How does a binder grip a surface where acidic side chains lie next to nonpolar ones? Carboxylates give up their water reluctantly, while greasy groups prefer to be covered, and a partner has to accommodate both within a small area. That is the problem a largely helical site on a flavohemoprotein poses for a nanobody.

The target sequence is: MLLALELMPVPMTTVETVRESYARCRQNPDFFDAFYDHFARKSSEIGPLFSNTDMQKQNELLSDAIVSLISFAKGDSAARQHIEEIRLSHDRYQLNIKPKWYPFWIEALLDTIKESDPDCTPELLENWQTVIQPGIDHILSFHSGVRRDESAE

The starting nanobody is: QVQLQESGGGLVQAGGSLRLSCAASGRTDSIFRMGWFRQAPGKEREFVAAISIEFGFTNYADSVKGRFTISRDNAKNTVYLQMNSLKPEDTAVYYCAAAVRRERGRIPRYWGQGTQVTVSS

Co-folded model of the target and the binder:
């Protein structure tokens, strides 16, 4: 009935493929620290954001975010709630990824997957981006637009 | 490849201090992270501290936070672990580890042979 109104849903097989890839990456205990090395290299402005950060806690936040982004793609209610909390509560924590950093964040994640998943292919990297993009778009809707009730006409 | 040489272990009384050193040689330009793990008799090896080589980001296990400080000297390809306020529970073999960037697959980790730290009561 409402199938024509559905946006391009992420296939469950694509979500499962990415979840399995993440499990392989997690067998590498250096995965998260490698991510931040890649991320800080994307711009000289990024490294200083982490100079006074408890990186153990930051790695836990990254892990939670990745799991939530993967589960968000399949409509998981707990993941939806967590992604909504990220969207609404950026200002409660020091580390707030500005909208301009999210392309670099995605690139750094894909770079890290490439060197961490022995089964990585270009198609797998495309699947990763397809799976995480809906959650990232949702987070960025906090930053992305001027709504009609906000605009001066 | 990467070779790691630890030094600075020994016997110290509780409340004392030691500084461990780990010098890296070989293909050191691909190292992005170095750190320390420890293994007490009958226990599994556990993380202690690590430092990002290029950016200096540090990580500490909760059990050592505030007492141990990791640092690096890029000119010497060496990391140091300053261990203060030592406790008998810190007694272990301490292993240096280095994580190495590669183009594909699993990030390899290299290990030193370990140095004994013994803290007497």
């Amino acid at each position: 009935m409402l199938l024509a109104l559905e946006l391009m849903p992420v296939p469950m097989t694509t979500v499962e493929t990415v979840r399995e890839s993440y499990a392989r990456c997690r067998q590498n205990p250096d995965f998260f620290d490698a991510f931040y090395d890649h991320f800080a290299r994307k711009s000289s402005e990024i490294g200083p954001l982490f100079s006074n950060t408890d990186m153990q806690k930051q790695n836990e936040l990254l892990s939670d975010a990745i799991v939530s982004l993967i589960s968000f793609a399949k409509g998981d209610s707990a993941a939806r709630q967590h992604i909504e909390e990220i969207r609404l509560s950026h200002d409660r924590y020091q580390l707030n990824i500005k909208p301009k950093w999210y392309p670099f964040w995605i690139e750094a994640l894909l770079d890290t997957i490439k060197e961490s998943d022995p089964d990585c292919t270009p198609e797998l990297l495309e699947n990763w981006q397809t799976v995480i993009q809906p959650g990232i778009d949702h987070i960025l809707s906090f930053h992305s637009g001027v709504r009609r009730d906000e605009s001066a006409e | 490849q990467v070779q790691l040489q630890e030094s600075g272990g020994g016997l110290v009384q509780a409340g004392g201090s030691l500084r461990l050193s780990c010098a890296a040689s070989g293909r050191t330009d691909s190292i992005f992270r170095m750190g320390w793990f420890r293994q007490a008799p009958g226990k599994e090896r556990e993380f202690v501290a690590a430092i990002s080589i290029e950016f200096g980001f540090t990580n500490y296990a909760d059990s050592v936070k505030g007492r141990f400080t990791i640092s690096r000297d890029n000119a010497k390809n060496t990391v140091y672990l300053q261990m203060n306020s030592l406790k008998p529970e810190d007694t272990a073999v301490y292993y240096c580890a280095a994580a190495v960037r590669r183009e594909r697959g699993r990030i390899p980790r290299y290990w030193g042979q370990g140095t004994q730290v013994t803290v007497s009561s």

Every structure and change in binding described here is a computational prediction, not an observation. Residues are numbered sequentially along each chain, without an antibody numbering scheme.

## Threonine at 109

What does R109T, in the binder's CDR3 loop, do? Predicted binding is far weaker than for the starting design. Arg109 rests against the target's Pro29 and forms a salt bridge with its Asp30. Threonine is short and neutral, so it probably cannot replace either contact, and the model finds no reliable binding arrangement.

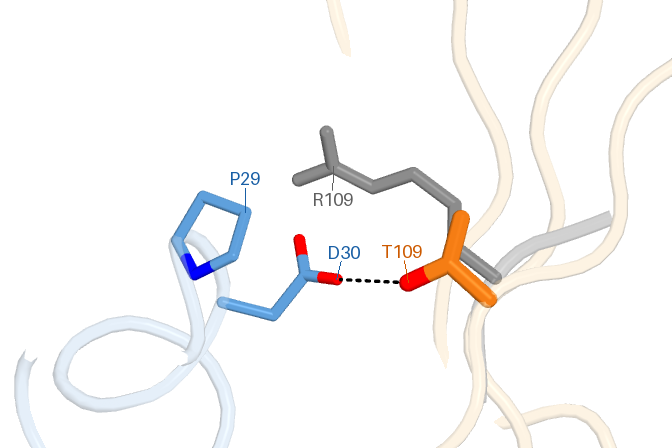
R109T beside the target's Pro29 and Asp30, with the old side chain in gray, the new one in orange and target residues in blue. Each close-up shows one of several predicted models, with close polar atoms joined by dashes; the text goes by what most predictions agree on, which may be fewer bonds.

## Charges across CDR2 and CDR3

How does E54Q+N59S+R101E+E103T fare? It underperforms badly in silico, with no dependable placement on the target. In the starting design, the binder's Glu54 pairs with target Arg41, its Asn59 hydrogen-bonds to Asp33, and its Arg101 pairs with Asp37, while Glu103 is peripheral. A glutamate at 101 could repel Asp37, but the mutations cannot be judged separately.

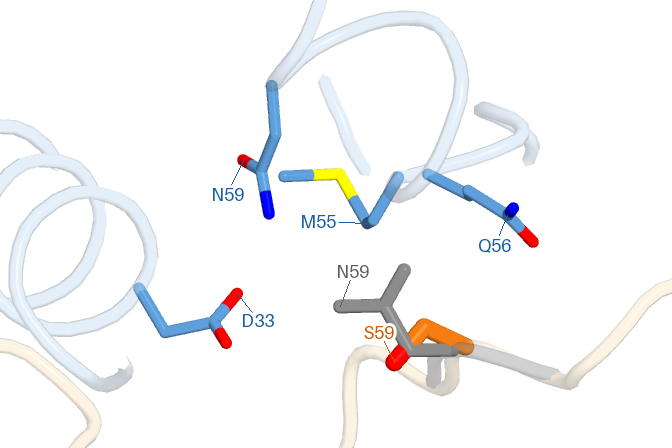
N59S, overlaid on the earlier pose, with the target's Asp33, Met55, Gln56 and Asn59.

## Serine at 33

What happens with R33S in CDR1? The nanobody is predicted to bind much more weakly. Its Arg33 forms salt bridges with the target's Asp30 and Asp33. Serine offers neither the charge nor the reach, which may be why no convincing complex emerges.

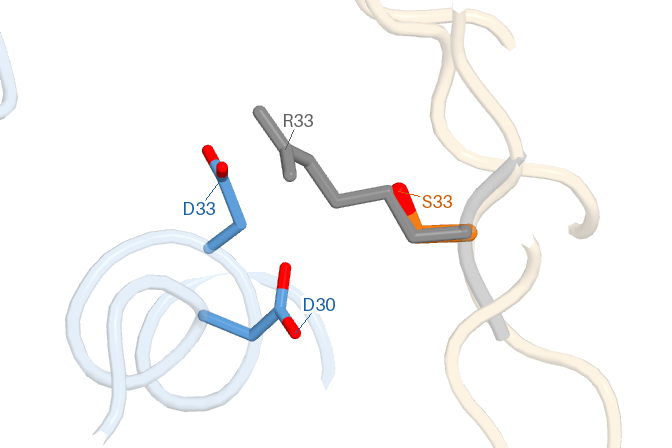
R33S, overlaid on the earlier pose, with the target's Asp30 and Asp33.

## Ser52 and the CDR3 arginines

What about S52T+R104D+R106I+R109N? The set is predicted to destabilize the complex greatly, leaving its geometry uncertain. The binder's Ser52, Arg104 and Arg106 only graze the target, but Arg109 pairs with its Asp30. Stripping so much positive charge from a loop that faces acidic residues is a plausible cause.

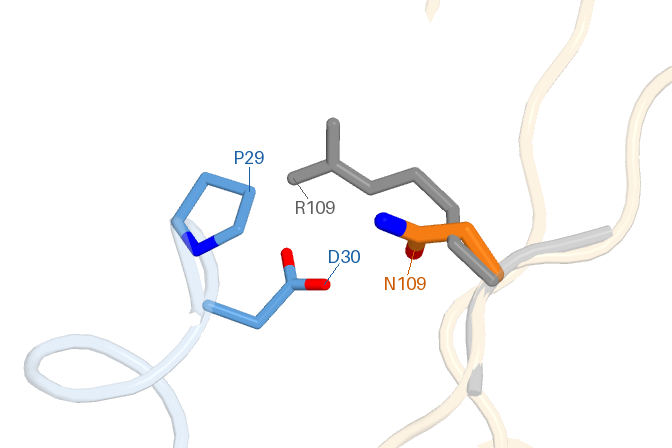
R109N, overlaid on the earlier pose, with the target's Pro29 and Asp30.

## Swaps within chemical families

Where does S52N+F57I+I107L+R109K land? It is far inferior by the score, and its contacts cannot be trusted. Lysine keeps the charge at 109, and leucine resembles Ile107, which touches the target's Asn28, Asp30 and Glu115. Isoleucine at 57, however, removes an aromatic ring from CDR2. Shape may matter here, though no mutation is isolated.

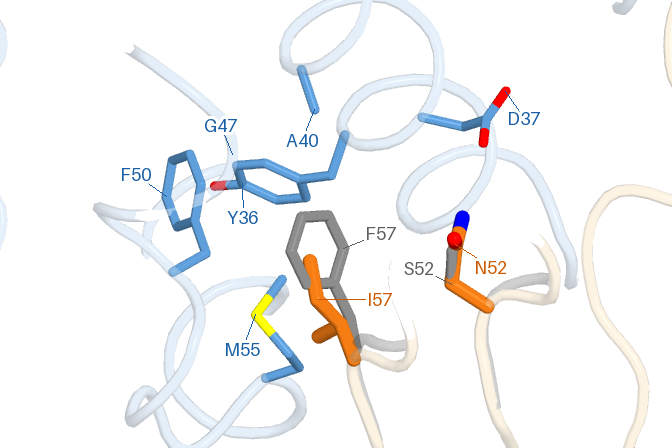
F57I and S52N, overlaid on the earlier pose, with the target's Tyr36, Asp37, Ala40, Gly47, Phe50 and Met55.

## Leucine at 57

What does F57L do alone? Predicted binding is much weaker, with no well-defined complex. The binder's Phe57 lies against a mostly nonpolar target patch made of Tyr36, Ala40, Gly47, Phe50 and Met55. Leucine is also hydrophobic, so the patch seems to need the breadth of a flat ring.

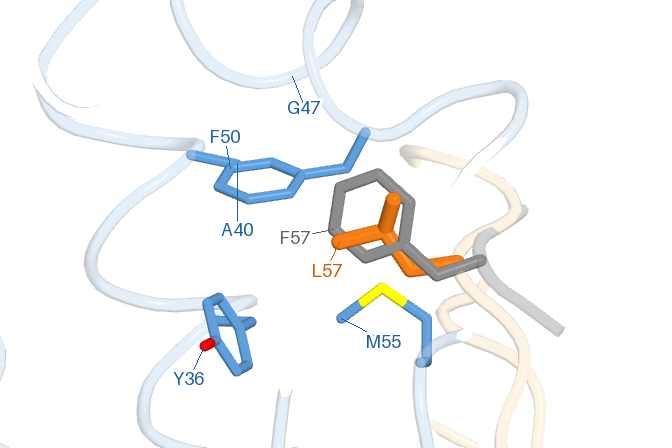
F57L with the target's Tyr36, Ala40, Gly47, Phe50 and Met55.

## Tyrosine at 32

How does F32Y in CDR1 compare? It underperforms the starting design by a wide margin in silico. Phe32 sits against the target's Ala34 and Asp37, and tyrosine adds only a hydroxyl. That group may be crowded or costly to bury, but without a reliable structure this remains a guess.

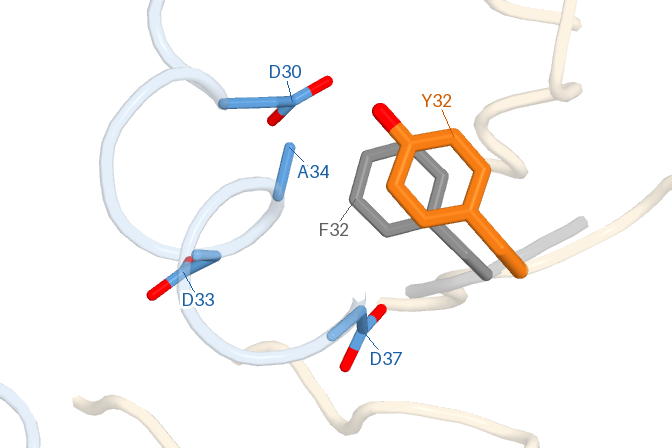
F32Y with the target's Asp30, Asp33, Ala34 and Asp37.

## Valine at 55

What follows from F55V in CDR2? This design is predicted to bind more weakly. Phe55 spans the target's Asp37, Ala40 and Arg41, whereas valine reaches only Ala40. The binder's Phe57 also loses touch with Ala40, although its Phe32 picks up target Asp33. The smaller side chain apparently covers too little of the helix, and the starting nanobody remains the best design so far.

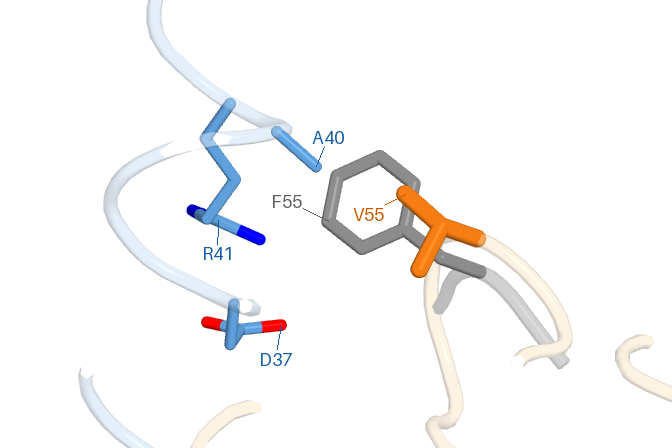
F55V with the target's Asp37, Ala40 and Arg41.

## Lysine at 33

What does R33K do? Predicted binding is stronger, making this the best design so far. Lysine keeps the salt bridges to the target's Asp30 and Asp33 and adds close packing with Asp30. Elsewhere, the binder's Phe32 gains contact with Asp33 and its Ile107 loses contact with Glu115. Taken with the serine result, this suggests that the position needs a positive charge and that lysine's compact tip fits better.

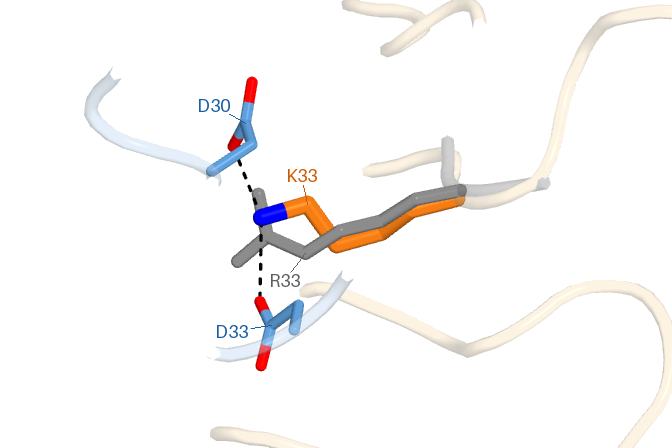
R33K with the target's Asp30 and Asp33.

## Tyrosine at 101

With R33K carried forward, how does R101Y in CDR3 fare? It is predicted to destabilize the complex severely. Arg101 forms a salt bridge with the target's Asp37 and touches Glu115, though it lies near the like-charged Arg41. Tyrosine hydrogen-bonds to Asp37 and nestles against it, His38 and Glu115. But the nanobody shifts, and its Gly105 loses a backbone hydrogen bond with Glu115. Those changes, with the lost salt bridge, may outweigh the new packing.

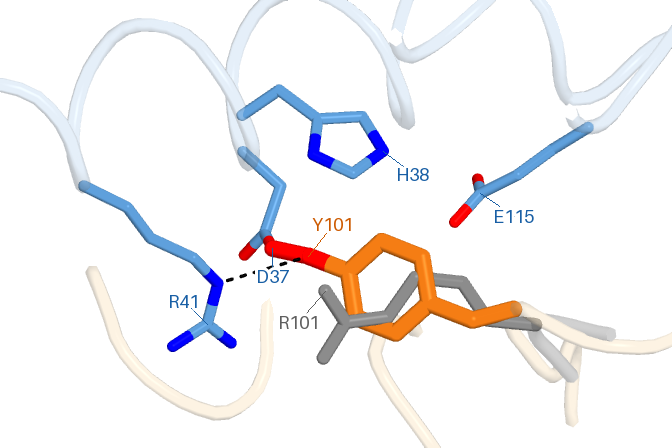
R101Y with the target's Asp37, His38, Arg41 and Glu115.

## Tryptophan at 57

What does F57W do to the R33K design? The result is predicted to bind more tightly and becomes the best design so far. Tryptophan keeps the contacts with the target's Ala40, Gly47, Phe50 and Met55, and reaches Tyr36, which Phe57 no longer does in the R33K design. Its ring NH also donates a hydrogen bond to the Gly47 backbone. These gains appear to outweigh a change at the binder's Glu54, whose salt bridge with Arg41 becomes simple packing.

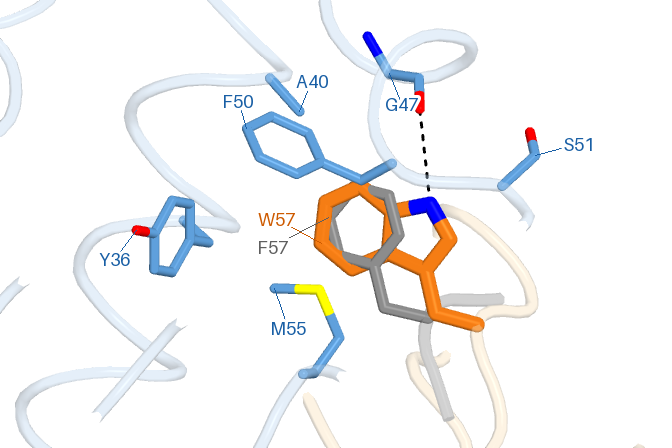
F57W with the target's Tyr36, Ala40, Gly47, Phe50, Ser51 and Met55.

## Glycine at 30

Does S30G in CDR1 change anything? Predicted binding is about the same, so R33K+F57W stays in the lead. Neither serine nor glycine makes lasting contact with the target, which fits the neutral result.

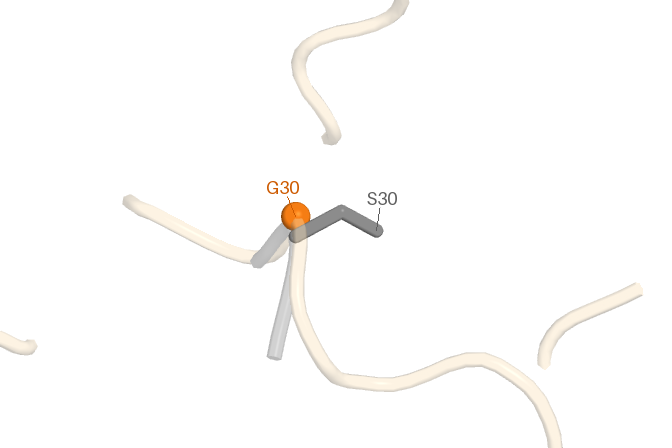
S30G, with no target residue close enough to be drawn.

## Redistributing arginines

How does W57R+N59R+R101Y+R106T compare? It is far inferior by the score and has no dependable docking arrangement. The binder loses its Trp57 ring and Arg101's salt bridge to target Asp37. Its Asn59 is marginal beforehand, and Arg106 bonds to target Glu115 through the backbone. A charge on the nonpolar patch is a likely liability, but R101Y is also harmful alone.

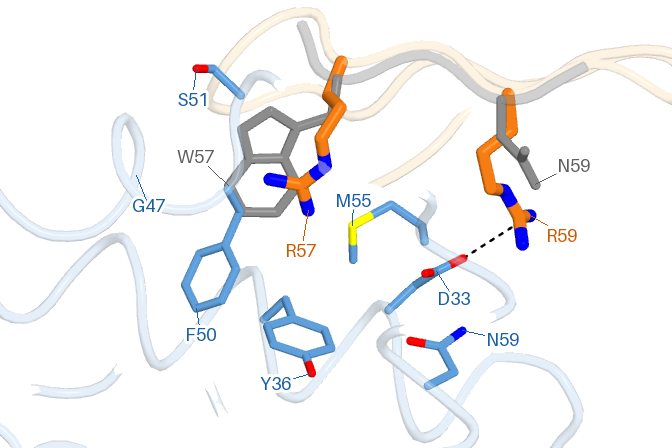
W57R and N59R with target residues including Asp33, Tyr36, Gly47, Phe50 and Met55.

## Mutations in all three loops

What comes of F32M+F55I+R101G+R106W? Predicted binding is far weaker, and the model cannot place the nanobody with confidence. The binder's Phe32, Phe55 and Arg101 all meet the target's Asp37, so replacing them together probably loosens the hold on that helix. The part played by Trp106 is unclear.

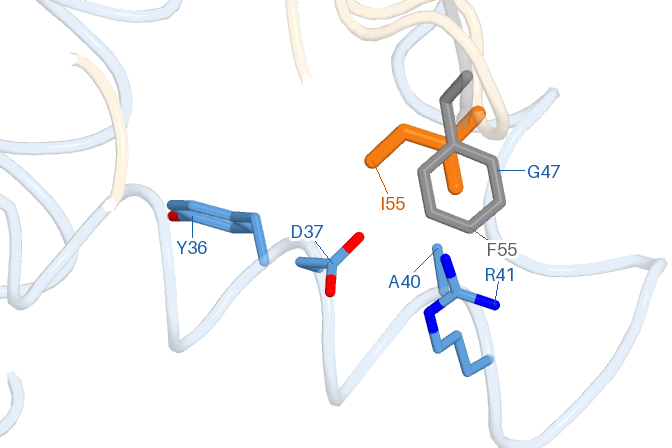
F55I with the target's Tyr36, Asp37, Ala40, Arg41 and Gly47.

## Serine at 32

And F32S on its own? It underperforms heavily in silico, yielding no trustworthy complex. Phe32 now covers the target's Asp33, Ala34 and Asp37, a stretch that a small polar side chain is unlikely to fill. Since tyrosine also does poorly, the position seems to favor an unadorned phenyl ring.

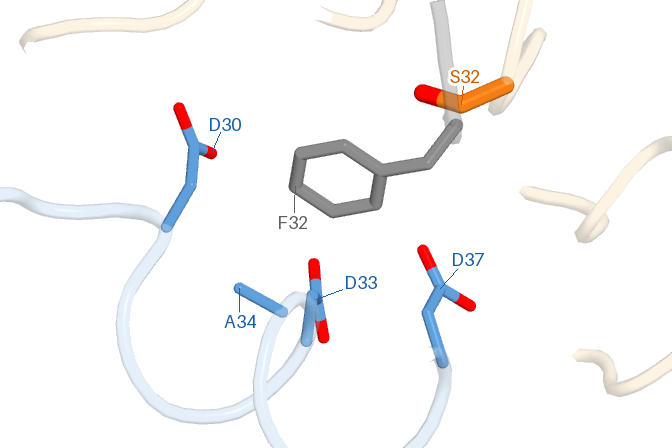
F32S with the target's Asp30, Asp33, Ala34 and Asp37.

## Position 30 together with CDR3

What does S30G+R101Y+R102T+P108A do? It is predicted to stabilize the complex relative to R33K+F57W, and all four mutations are kept. Tyr101 again trades the salt bridge to target Asp37 for a hydrogen bond, and lies against Asp37, His38 and Glu115. The binder's Arg106 swaps its backbone-to-backbone bond with Glu115 for a side-chain bond to that backbone, and settles against Glu115 and Pro118. Its Ile107 and Arg109 lose packing with target Asp30.

The binder's Gly30, Thr102 and Ala108 make no persistent contact, and the former Arg102 only brushes Glu115. Yet R101Y, costly in its earlier solo test, is now part of a gain. The companion mutations may let the loop accommodate the ring, or Trp57 may help, but the contacts do not settle it.

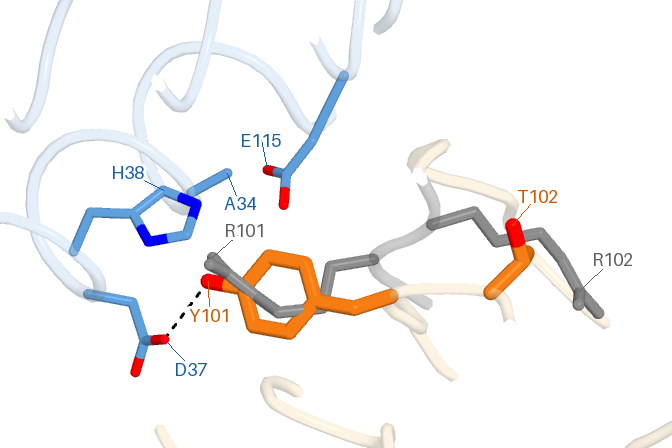
R101Y and R102T with the target's Ala34, Asp37, His38 and Glu115.

## What this target wants

The best design overall is S30G+R33K+F57W+R101Y+R102T+P108A. Its interface is modelled with confidence, and its predicted binding is far stronger than that of the starting nanobody.

Its sequence is: QVQLQESGGGLVQAGGSLRLSCAASGRTDGIFKMGWFRQAPGKEREFVAAISIEFGWTNYADSVKGRFTISRDNAKNTVYLQMNSLKPEDTAVYYCAAAVYTERGRIARYWGQGTQVTVSS

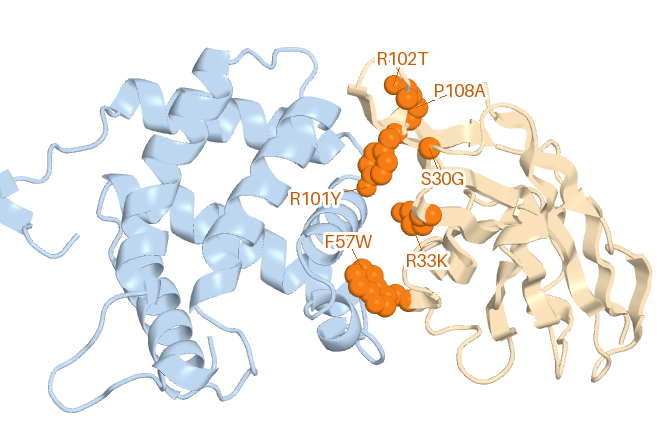
The whole final complex, with the target in pale blue, the binder in pale orange and side chains that differ from the start as orange spheres.

The predictions favor aromatic rings on the target's helices. Binder position 57 does best with tryptophan, which covers the nonpolar patch and bonds to the Gly47 backbone, while positions 32 and 55 favor phenylalanine. They also favor positive charge beside the target's Asp30 and Asp33, supplied by lysine at 33 and arginine at 109. Around the target's Asp37 and Glu115, the binder's Tyr101, Arg106 and Ile107 extend the interface, although tyrosine at 101 is supported only in its final combination.

The changes to avoid, by these predictions, are smaller side chains at 32, 55 or 57, a hydroxyl on the ring at 32, and short neutral residues at 33 or 109.